Q: The target is a DUF3253 domain-containing protein from Alphaproteobacteria: MQKQSDNAVIDRTIMALLATLESGKSLDPTLVARQIAGPDEQKWRLVMKPIRARAIALAHDESLVILRKGKPADPDNFKGLYRLGPVE

The starting nanobody, numbered sequentially, is: QVQLVESGGGLVQAGGSLRLSCAASGRIRIGDAIGWFRQAPGKEREFVAAIMWIIDITYYADSVKGRFTISRDNAKNTVYLQMNSLKPEDTAVYYCAALRVRQGRPITTSLVDYWGQGTQVTVSS

Structure prediction before any mutation:
Amino acid sequence: MQKQSDNAVIDRTIMALLATLESGKSLDPTLVARQIAGPDEQKWRLVMKPIRARAIALAHDESLVILRKGKPADPDNFKGLYRLGPVE
Amino acid sequence: QVQLVESGGGLVQAGGSLRLSCAASGRIRIGDAIGWFRQAPGKEREFVAAIMWIIDITYYADSVKGRFTISRDNAKNTVYLQMNSLKPEDTAVYYCAALRVRQGRPITTSLVDYWGQGTQVTVSS
Repeated sequence: MQKQSDNAVIDRTIMALLATLESGKSLDPTLVARQIAGPDEQKWRLVMKPIRARAIALAHDESLVILRKGKPADPDNFKGLYRLGPVE
Repeated sequence: QVQLVESGGGLVQAGGSLRLSCAASGRIRIGDAIGWFRQAPGKEREFVAAIMWIIDITYYADSVKGRFTISRDNAKNTVYLQMNSLKPEDTAVYYCAALRVRQGRPITTSLVDYWGQGTQVTVSS
């Protein structure tokens, strides 16, 4: 069960990393996980599902765009690898 | 849906300091910024400073860097503009604004979704 304080950490991490992106780039959600949980894959991979859930919520809030193959995806209906982009 | 109320304007001598407040209410999105624009008589409204709502990333116009500091108090839903070393050319109506910063684009009035009603700052020589 994910606590609200965990959501706030994920949200801040996502938005901070998006703000540092170079023009035309997108954010790999595994970078968000490594920022939160460190470089050990056994640890950061455990936060990937919570990160996805927050990414969907932030997309609905129009705070970011979920990208699949470089294109905006429907936050309610996407599968597979995704990236995060700033809103234009 | 977002209401912004400015306060703290007034008359101050050149070289002085003034602190503006912007009380924000309503739904401010996680990716939004709150900031300040100003408009001198006969001039276009211009960007001054902004701070992201949930992270401590700040933006400043070149003309105010080193003199103005923007900050946020989340408990009070309030954004502050500390203005130091004020000059007569800082005289303007200062507007609080809710805006979305866009990557690769300058911060202009086109990015503003909500405005406050403004507070007058007058800097005498």

A: All structures and binding outcomes here are computed, not measured.

Q: Which way does predicted affinity move with phenylalanine in place of the binder's Ile55?

A: Downward. Ile55, in CDR2, rests against Arg12, Met15 and Ala16 on a target helix. With phenylalanine no reliable pose emerges, perhaps because the ring is too bulky there.

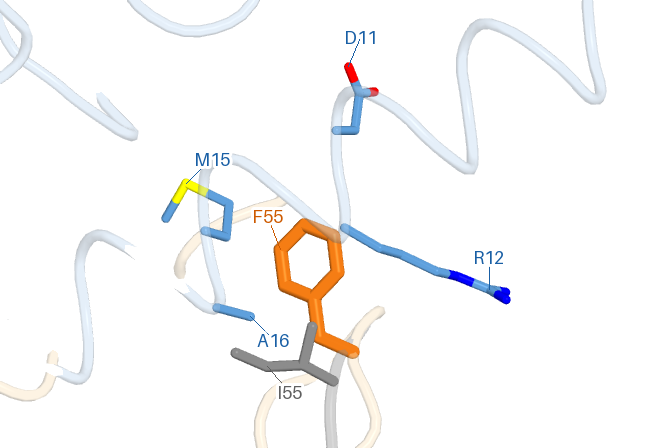
Phenylalanine in place of Ile55 near target Arg12, Met15 and Ala16, with the old side chain gray, the new orange and target residues blue. The close-ups each come from a single predicted structure, whose polar contacts are dashed; the description keeps to bonds found in a majority of the models.

Q: Should I prioritize alanine in place of Gly31?

A: No, predicted binding falls. This CDR1 glycine hydrogen-bonds through its backbone to target Ser63. Alanine leaves the pose uncertain, so even a methyl group may crowd the loop.

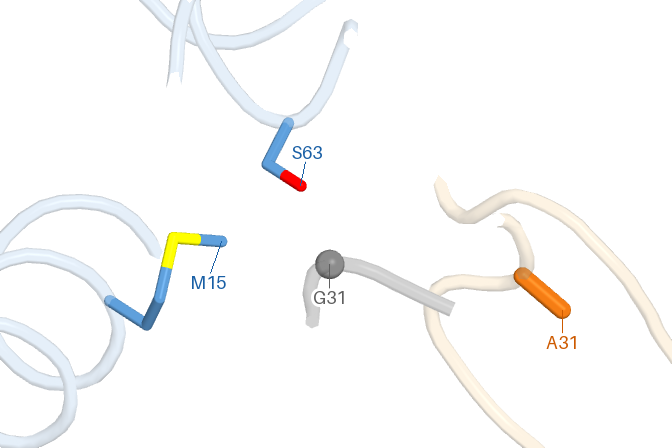
Alanine in place of Gly31, overlaid on the parent's pose, near target Met15 and Ser63.

Q: Does proline in place of Gln103 hurt predicted binding?

A: No, it helps greatly, and this becomes the parent. In CDR3, glutamine hydrogen-bonded to the backbone of target Leu21 and lay against Leu21 and Pro86. Proline gives up the bond, keeps both packing partners and adds Ala19. Its compact ring probably suits this nonpolar patch and may stiffen the loop. Elsewhere, binder Ile30 gains a backbone hydrogen bond to target Ser63, while binder Arg100 loses its bond to target Glu62.

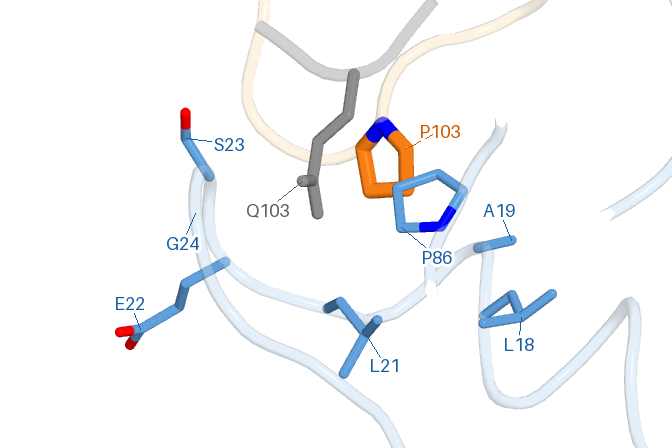
Proline in place of Gln103 near target Ala19, Leu21 and Pro86.

Q: Say whether isoleucine in place of Arg105 raises predicted binding.

A: It doesn't; it lowers it sharply. In the parent, this CDR3 arginine hydrogen-bonds to target Ser23 and forms a salt bridge with Glu88. Isoleucine can do neither, and no dependable pose results.

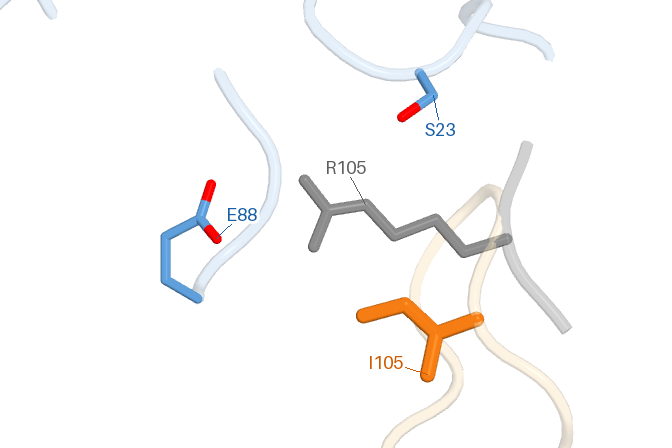
Isoleucine in place of Arg105 near target Ser23 and Glu88.

Q: Where does modelled affinity go with serine in place of Ile54?

A: Far downward. Ile54, in CDR2, lies against target Asp11, Arg12 and Met15. Small, polar serine presumably cannot cover that helical surface, and the binder's placement becomes uncertain.

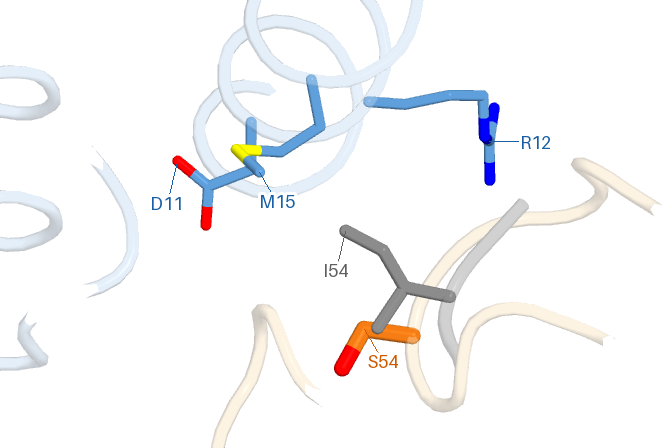
Serine in place of Ile54 near target Asp11, Arg12 and Met15.

Q: Is serine in place of Gly31 worth prioritizing?

A: No, predicted binding drops steeply. Serine touches and hydrogen-bonds to target Ser63, but neighboring binder Ile30 loses its backbone bonds to target Asp61 and Ser63, while picking up Met15. As with alanine, the loop seems to leave no room for a side chain.

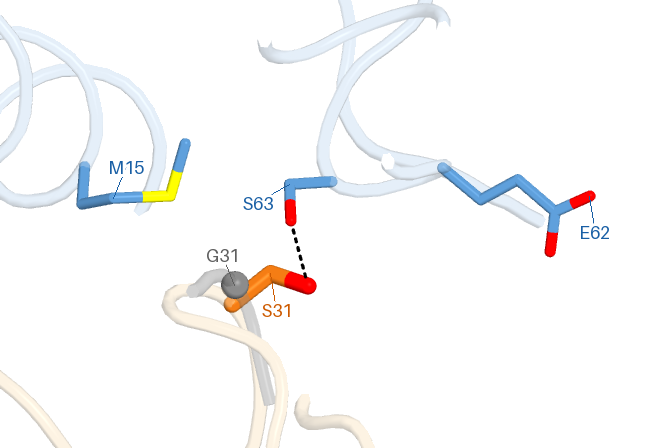
Serine in place of Gly31 near target Met15, Glu62 and Ser63.

Q: Does serine in place of Gly31, with glutamate in place of Arg102, hurt computed binding?

A: Yes, badly, and the pose is unresolved. The parent's Gly31 bonds to target Ser63, while Arg102, in CDR3, leans on target Glu88 and hydrogen-bonds to its backbone. Glutamate could repel Glu88, but serine is already costly alone, so glutamate's share is unclear.

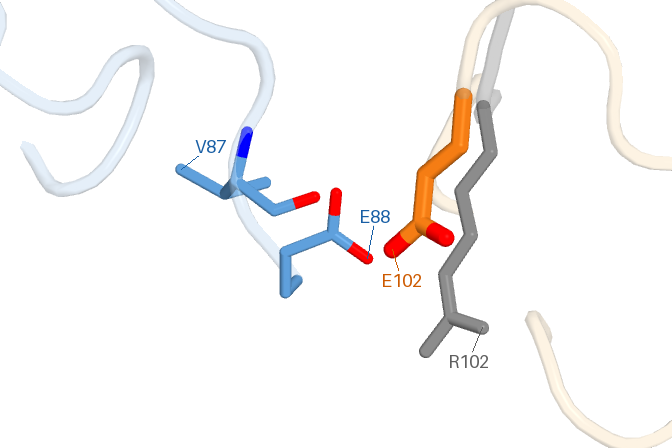
Glutamate in place of Arg102, overlaid on the parent's pose, near target Val87 and Glu88.

Q: Say whether lysines in place of Arg102 and Arg105 raise predicted binding.

A: They don't; they lower it greatly. Lys102 only grazes target Val87 and Glu88, and Lys105 only brushes Ser23, so the arginines' hydrogen bonds and salt bridge are gone. Binder Ile30 trades its bond to target Ser63 for contact with Met15, and binder Arg100 regains its bond to target Glu62. Charge alone seems insufficient, though the two mutations can't be separated.

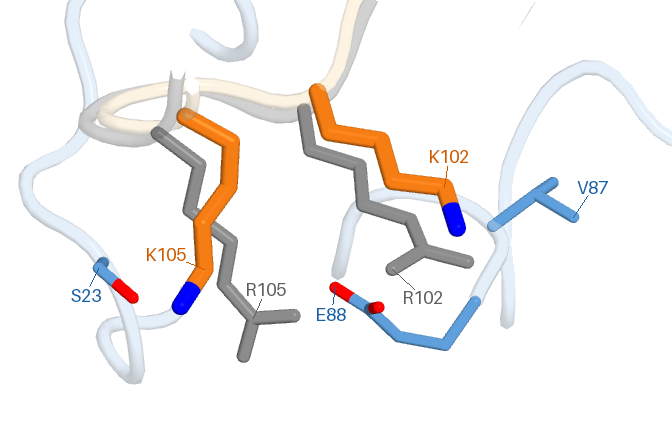
Lysines in place of Arg102 and Arg105 near target Ser23, Val87 and Glu88.

Q: Which way does expected affinity move with tyrosine in place of Arg102?

A: Steeply downward, with no trustworthy pose. This round isolates position 102, and suggests that a rigid, neutral ring cannot replace arginine's flexible reach to target Glu88.

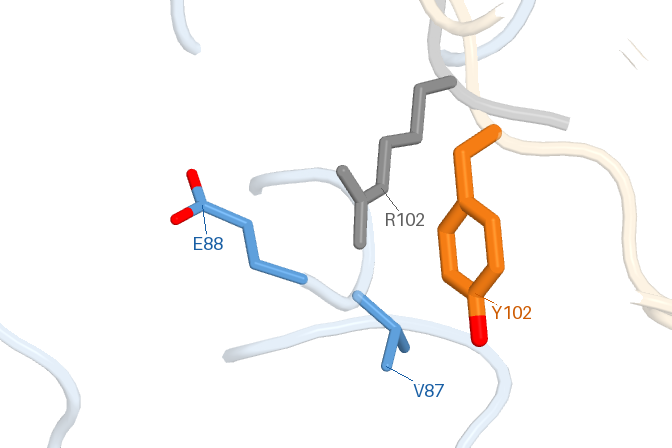
Tyrosine in place of Arg102 near target Val87 and Glu88.

Q: Should I prioritize lysine in place of Arg27 with valine in place of Ile57?

A: Yes, predicted binding rises, and both carry forward. In CDR1, Arg27's salt bridge to target Asp61 disappears, and lysine finds no lasting partner. In CDR2, Ile57 only skimmed target Ala16 and Ala19, whereas valine settles against Ala19. That closer fit may help, but neither mutation is tested alone.

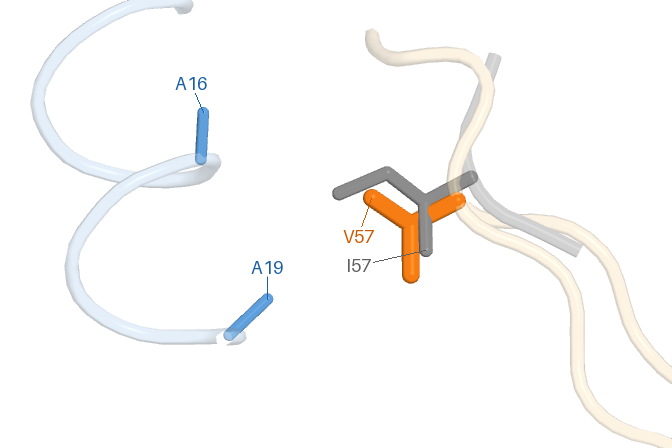
Valine in place of Ile57 near target Ala16 and Ala19.

Q: Does phenylalanine in place of Pro103, with histidine in place of Arg105, hurt predicted binding?

A: Yes, severely. Phenylalanine keeps target Ala19 but leaves Leu21 and Pro86 for Met15 and Leu18. Histidine loses the contact Arg105 makes with target Ser23 in this parent, and binder Ile30 loses its bond to target Ser63. Either mutation might be unsettling CDR3.

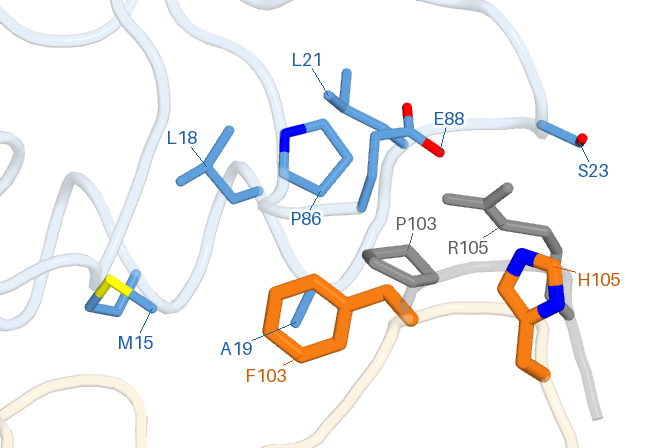
Phenylalanine in place of Pro103 and histidine in place of Arg105 near target Met15, Leu18, Ala19 and Ser23.

Q: Say whether tyrosine in place of Pro103, with glutamate in place of Arg105, raises modelled binding.

A: It doesn't; binding falls a long way, and no clear pose remains. Tyrosine may be too large for proline's niche among target Ala19, Leu21 and Pro86. Glutamate, replacing the arginine against target Ser23, may also repel nearby Glu88.

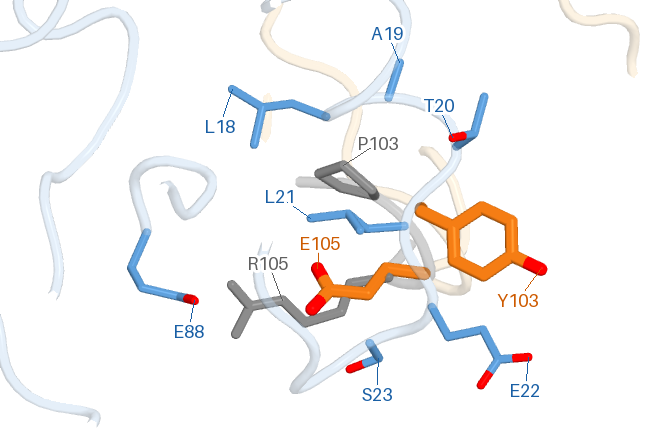
Tyrosine in place of Pro103 and glutamate in place of Arg105 near target Ala19, Leu21, Ser23 and Glu88.

Q: Where does predicted affinity go with arginine in place of Trp53 and methionine in place of Leu99?

A: Upward, making this the parent. Neither position 53 in CDR2 nor 99 in CDR3 touches the target consistently, before or after. Binder Ile30 gains packing against target Asp61, but the contacts don't really explain the improvement.

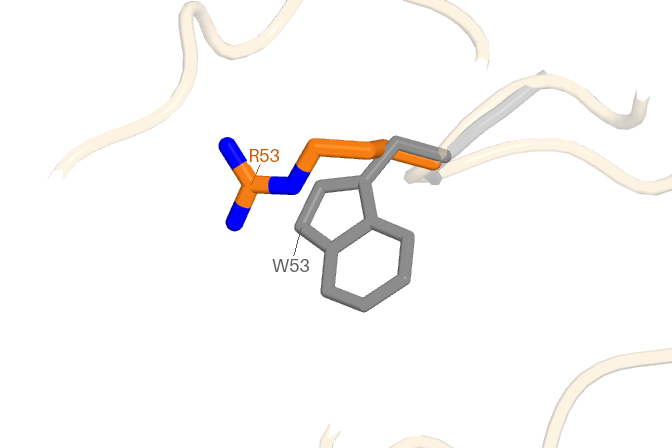
Arginine in place of Trp53, with no target residue close enough to be drawn.

Q: Should I prioritize phenylalanine in place of Ile54 with isoleucine in place of Arg105?

A: No, expected binding drops heavily and the pose is unreliable. A ring may overfill Ile54's spot against target Asp11, Arg12 and Met15. Arg105 now only brushes target Ser23, but isoleucine there was damaging in an earlier parent, so phenylalanine can't be singled out.

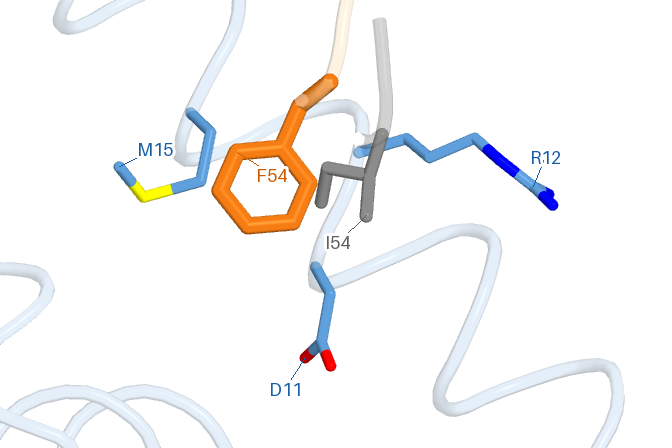
Phenylalanine in place of Ile54 near target Asp11, Arg12 and Met15.

Q: Does serine in place of Arg29 hurt predicted binding?

A: Yes, greatly. Arg29, in CDR1, lies along target Asp61 and Glu62 and forms a salt bridge with Glu62. Serine lacks both the length and the charge, which probably explains why no convincing pose appears.

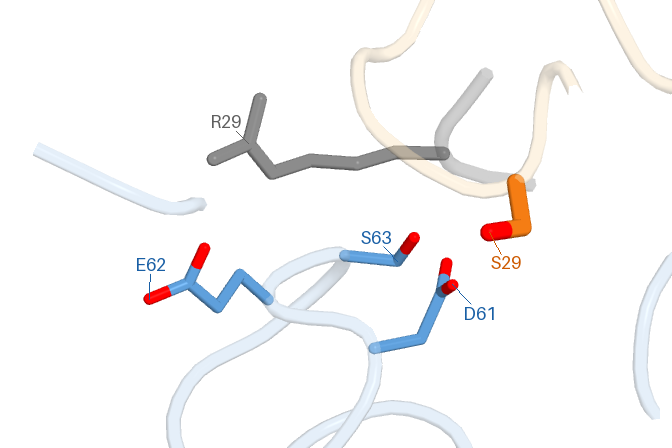
Serine in place of Arg29, overlaid on the parent's pose, near target Asp61, Glu62 and Ser63.

Q: Say whether asparagine in place of Ile30, with valine in place of Arg102, raises computed binding.

A: It doesn't; it lowers it sharply, leaving the pose in doubt. Ile30 nestles against target Leu58 and Asp61, with backbone bonds to Asp61 and Ser63. Arg102 covers target Val87 and Glu88 and bonds to the Glu88 backbone. Asparagine is less hydrophobic and valine has no side-chain hydrogen bond donor, so either could be responsible.

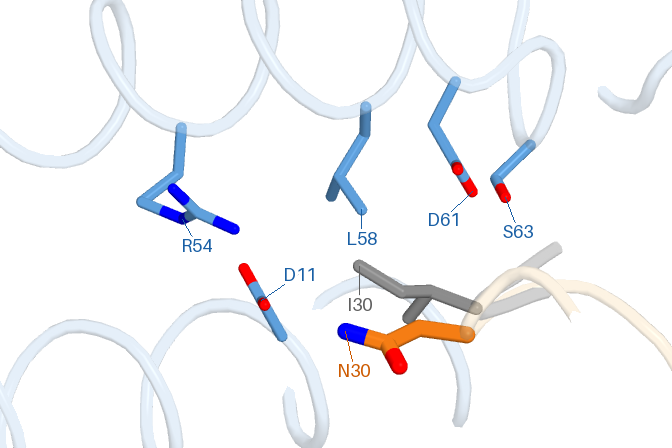
Asparagine in place of Ile30, overlaid on the parent's pose, near target Leu58, Asp61 and Ser63.

Q: Which way does predicted affinity move with proline in place of Arg29 and aspartate in place of Ile55?

A: Far downward, without a credible pose. Proline cannot make the salt bridge to target Glu62, and aspartate brings a charge where isoleucine packs against target Arg12, Met15 and Ala16. Both plausibly contribute.

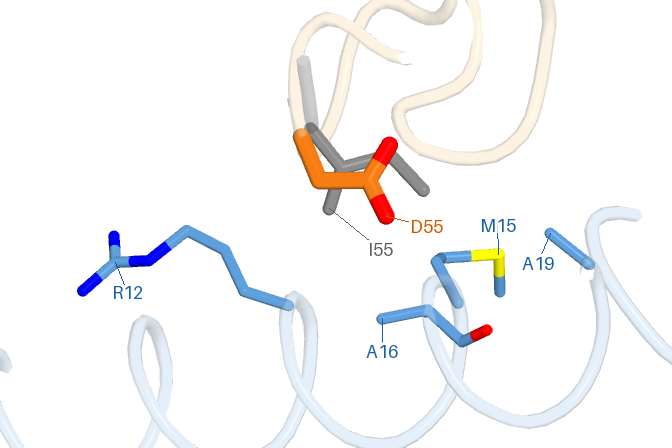
Aspartate in place of Ile55, overlaid on the parent's pose, near target Arg12, Met15 and Ala16.

Q: Which design is best overall?

A: The one carrying Lys27, Arg53, Val57, Met99 and Pro103. It has a confidently modelled interface and is predicted to bind far better than the start: QVQLVESGGGLVQAGGSLRLSCAASGKIRIGDAIGWFRQAPGKEREFVAAIMRIIDVTYYADSVKGRFTISRDNAKNTVYLQMNSLKPEDTAVYYCAAMRVRPGRPITTSLVDYWGQGTQVTVSS

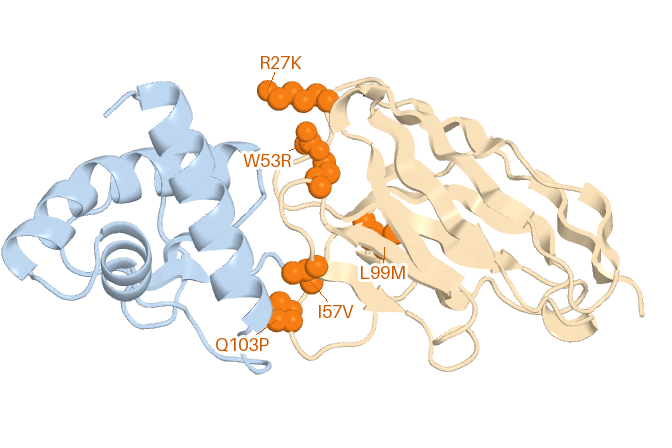
The final complex, with the target pale blue, the binder pale orange and side chains that differ from the start as orange spheres.

Q: What does this target want from a binder?

A: The predictions favor medium-sized, branched hydrophobic side chains at binder positions 54 and 55, against the target helix around Arg12 and Met15, and proline at 103, among target Ala19, Leu21 and Pro86. In CDR1 they favor arginine at 29 for target Glu62, then Ile30 and Gly31, whose backbones bond to the target's Asp61 to Ser63 stretch. In CDR3, Arg100 and Arg102 cover target Val87 and Glu88. Arg105 is also worth keeping: its contacts fade in later parents, yet every variant replacing it fares much worse.

The predictions disfavor any side chain at 31, serine at 54, a bulky ring at 55 and replacing Arg29 or Arg102. Aromatics at 54 or 103, asparagine at 30 and lysines at 102 and 105 also look unfavorable, though those appear only in paired mutations.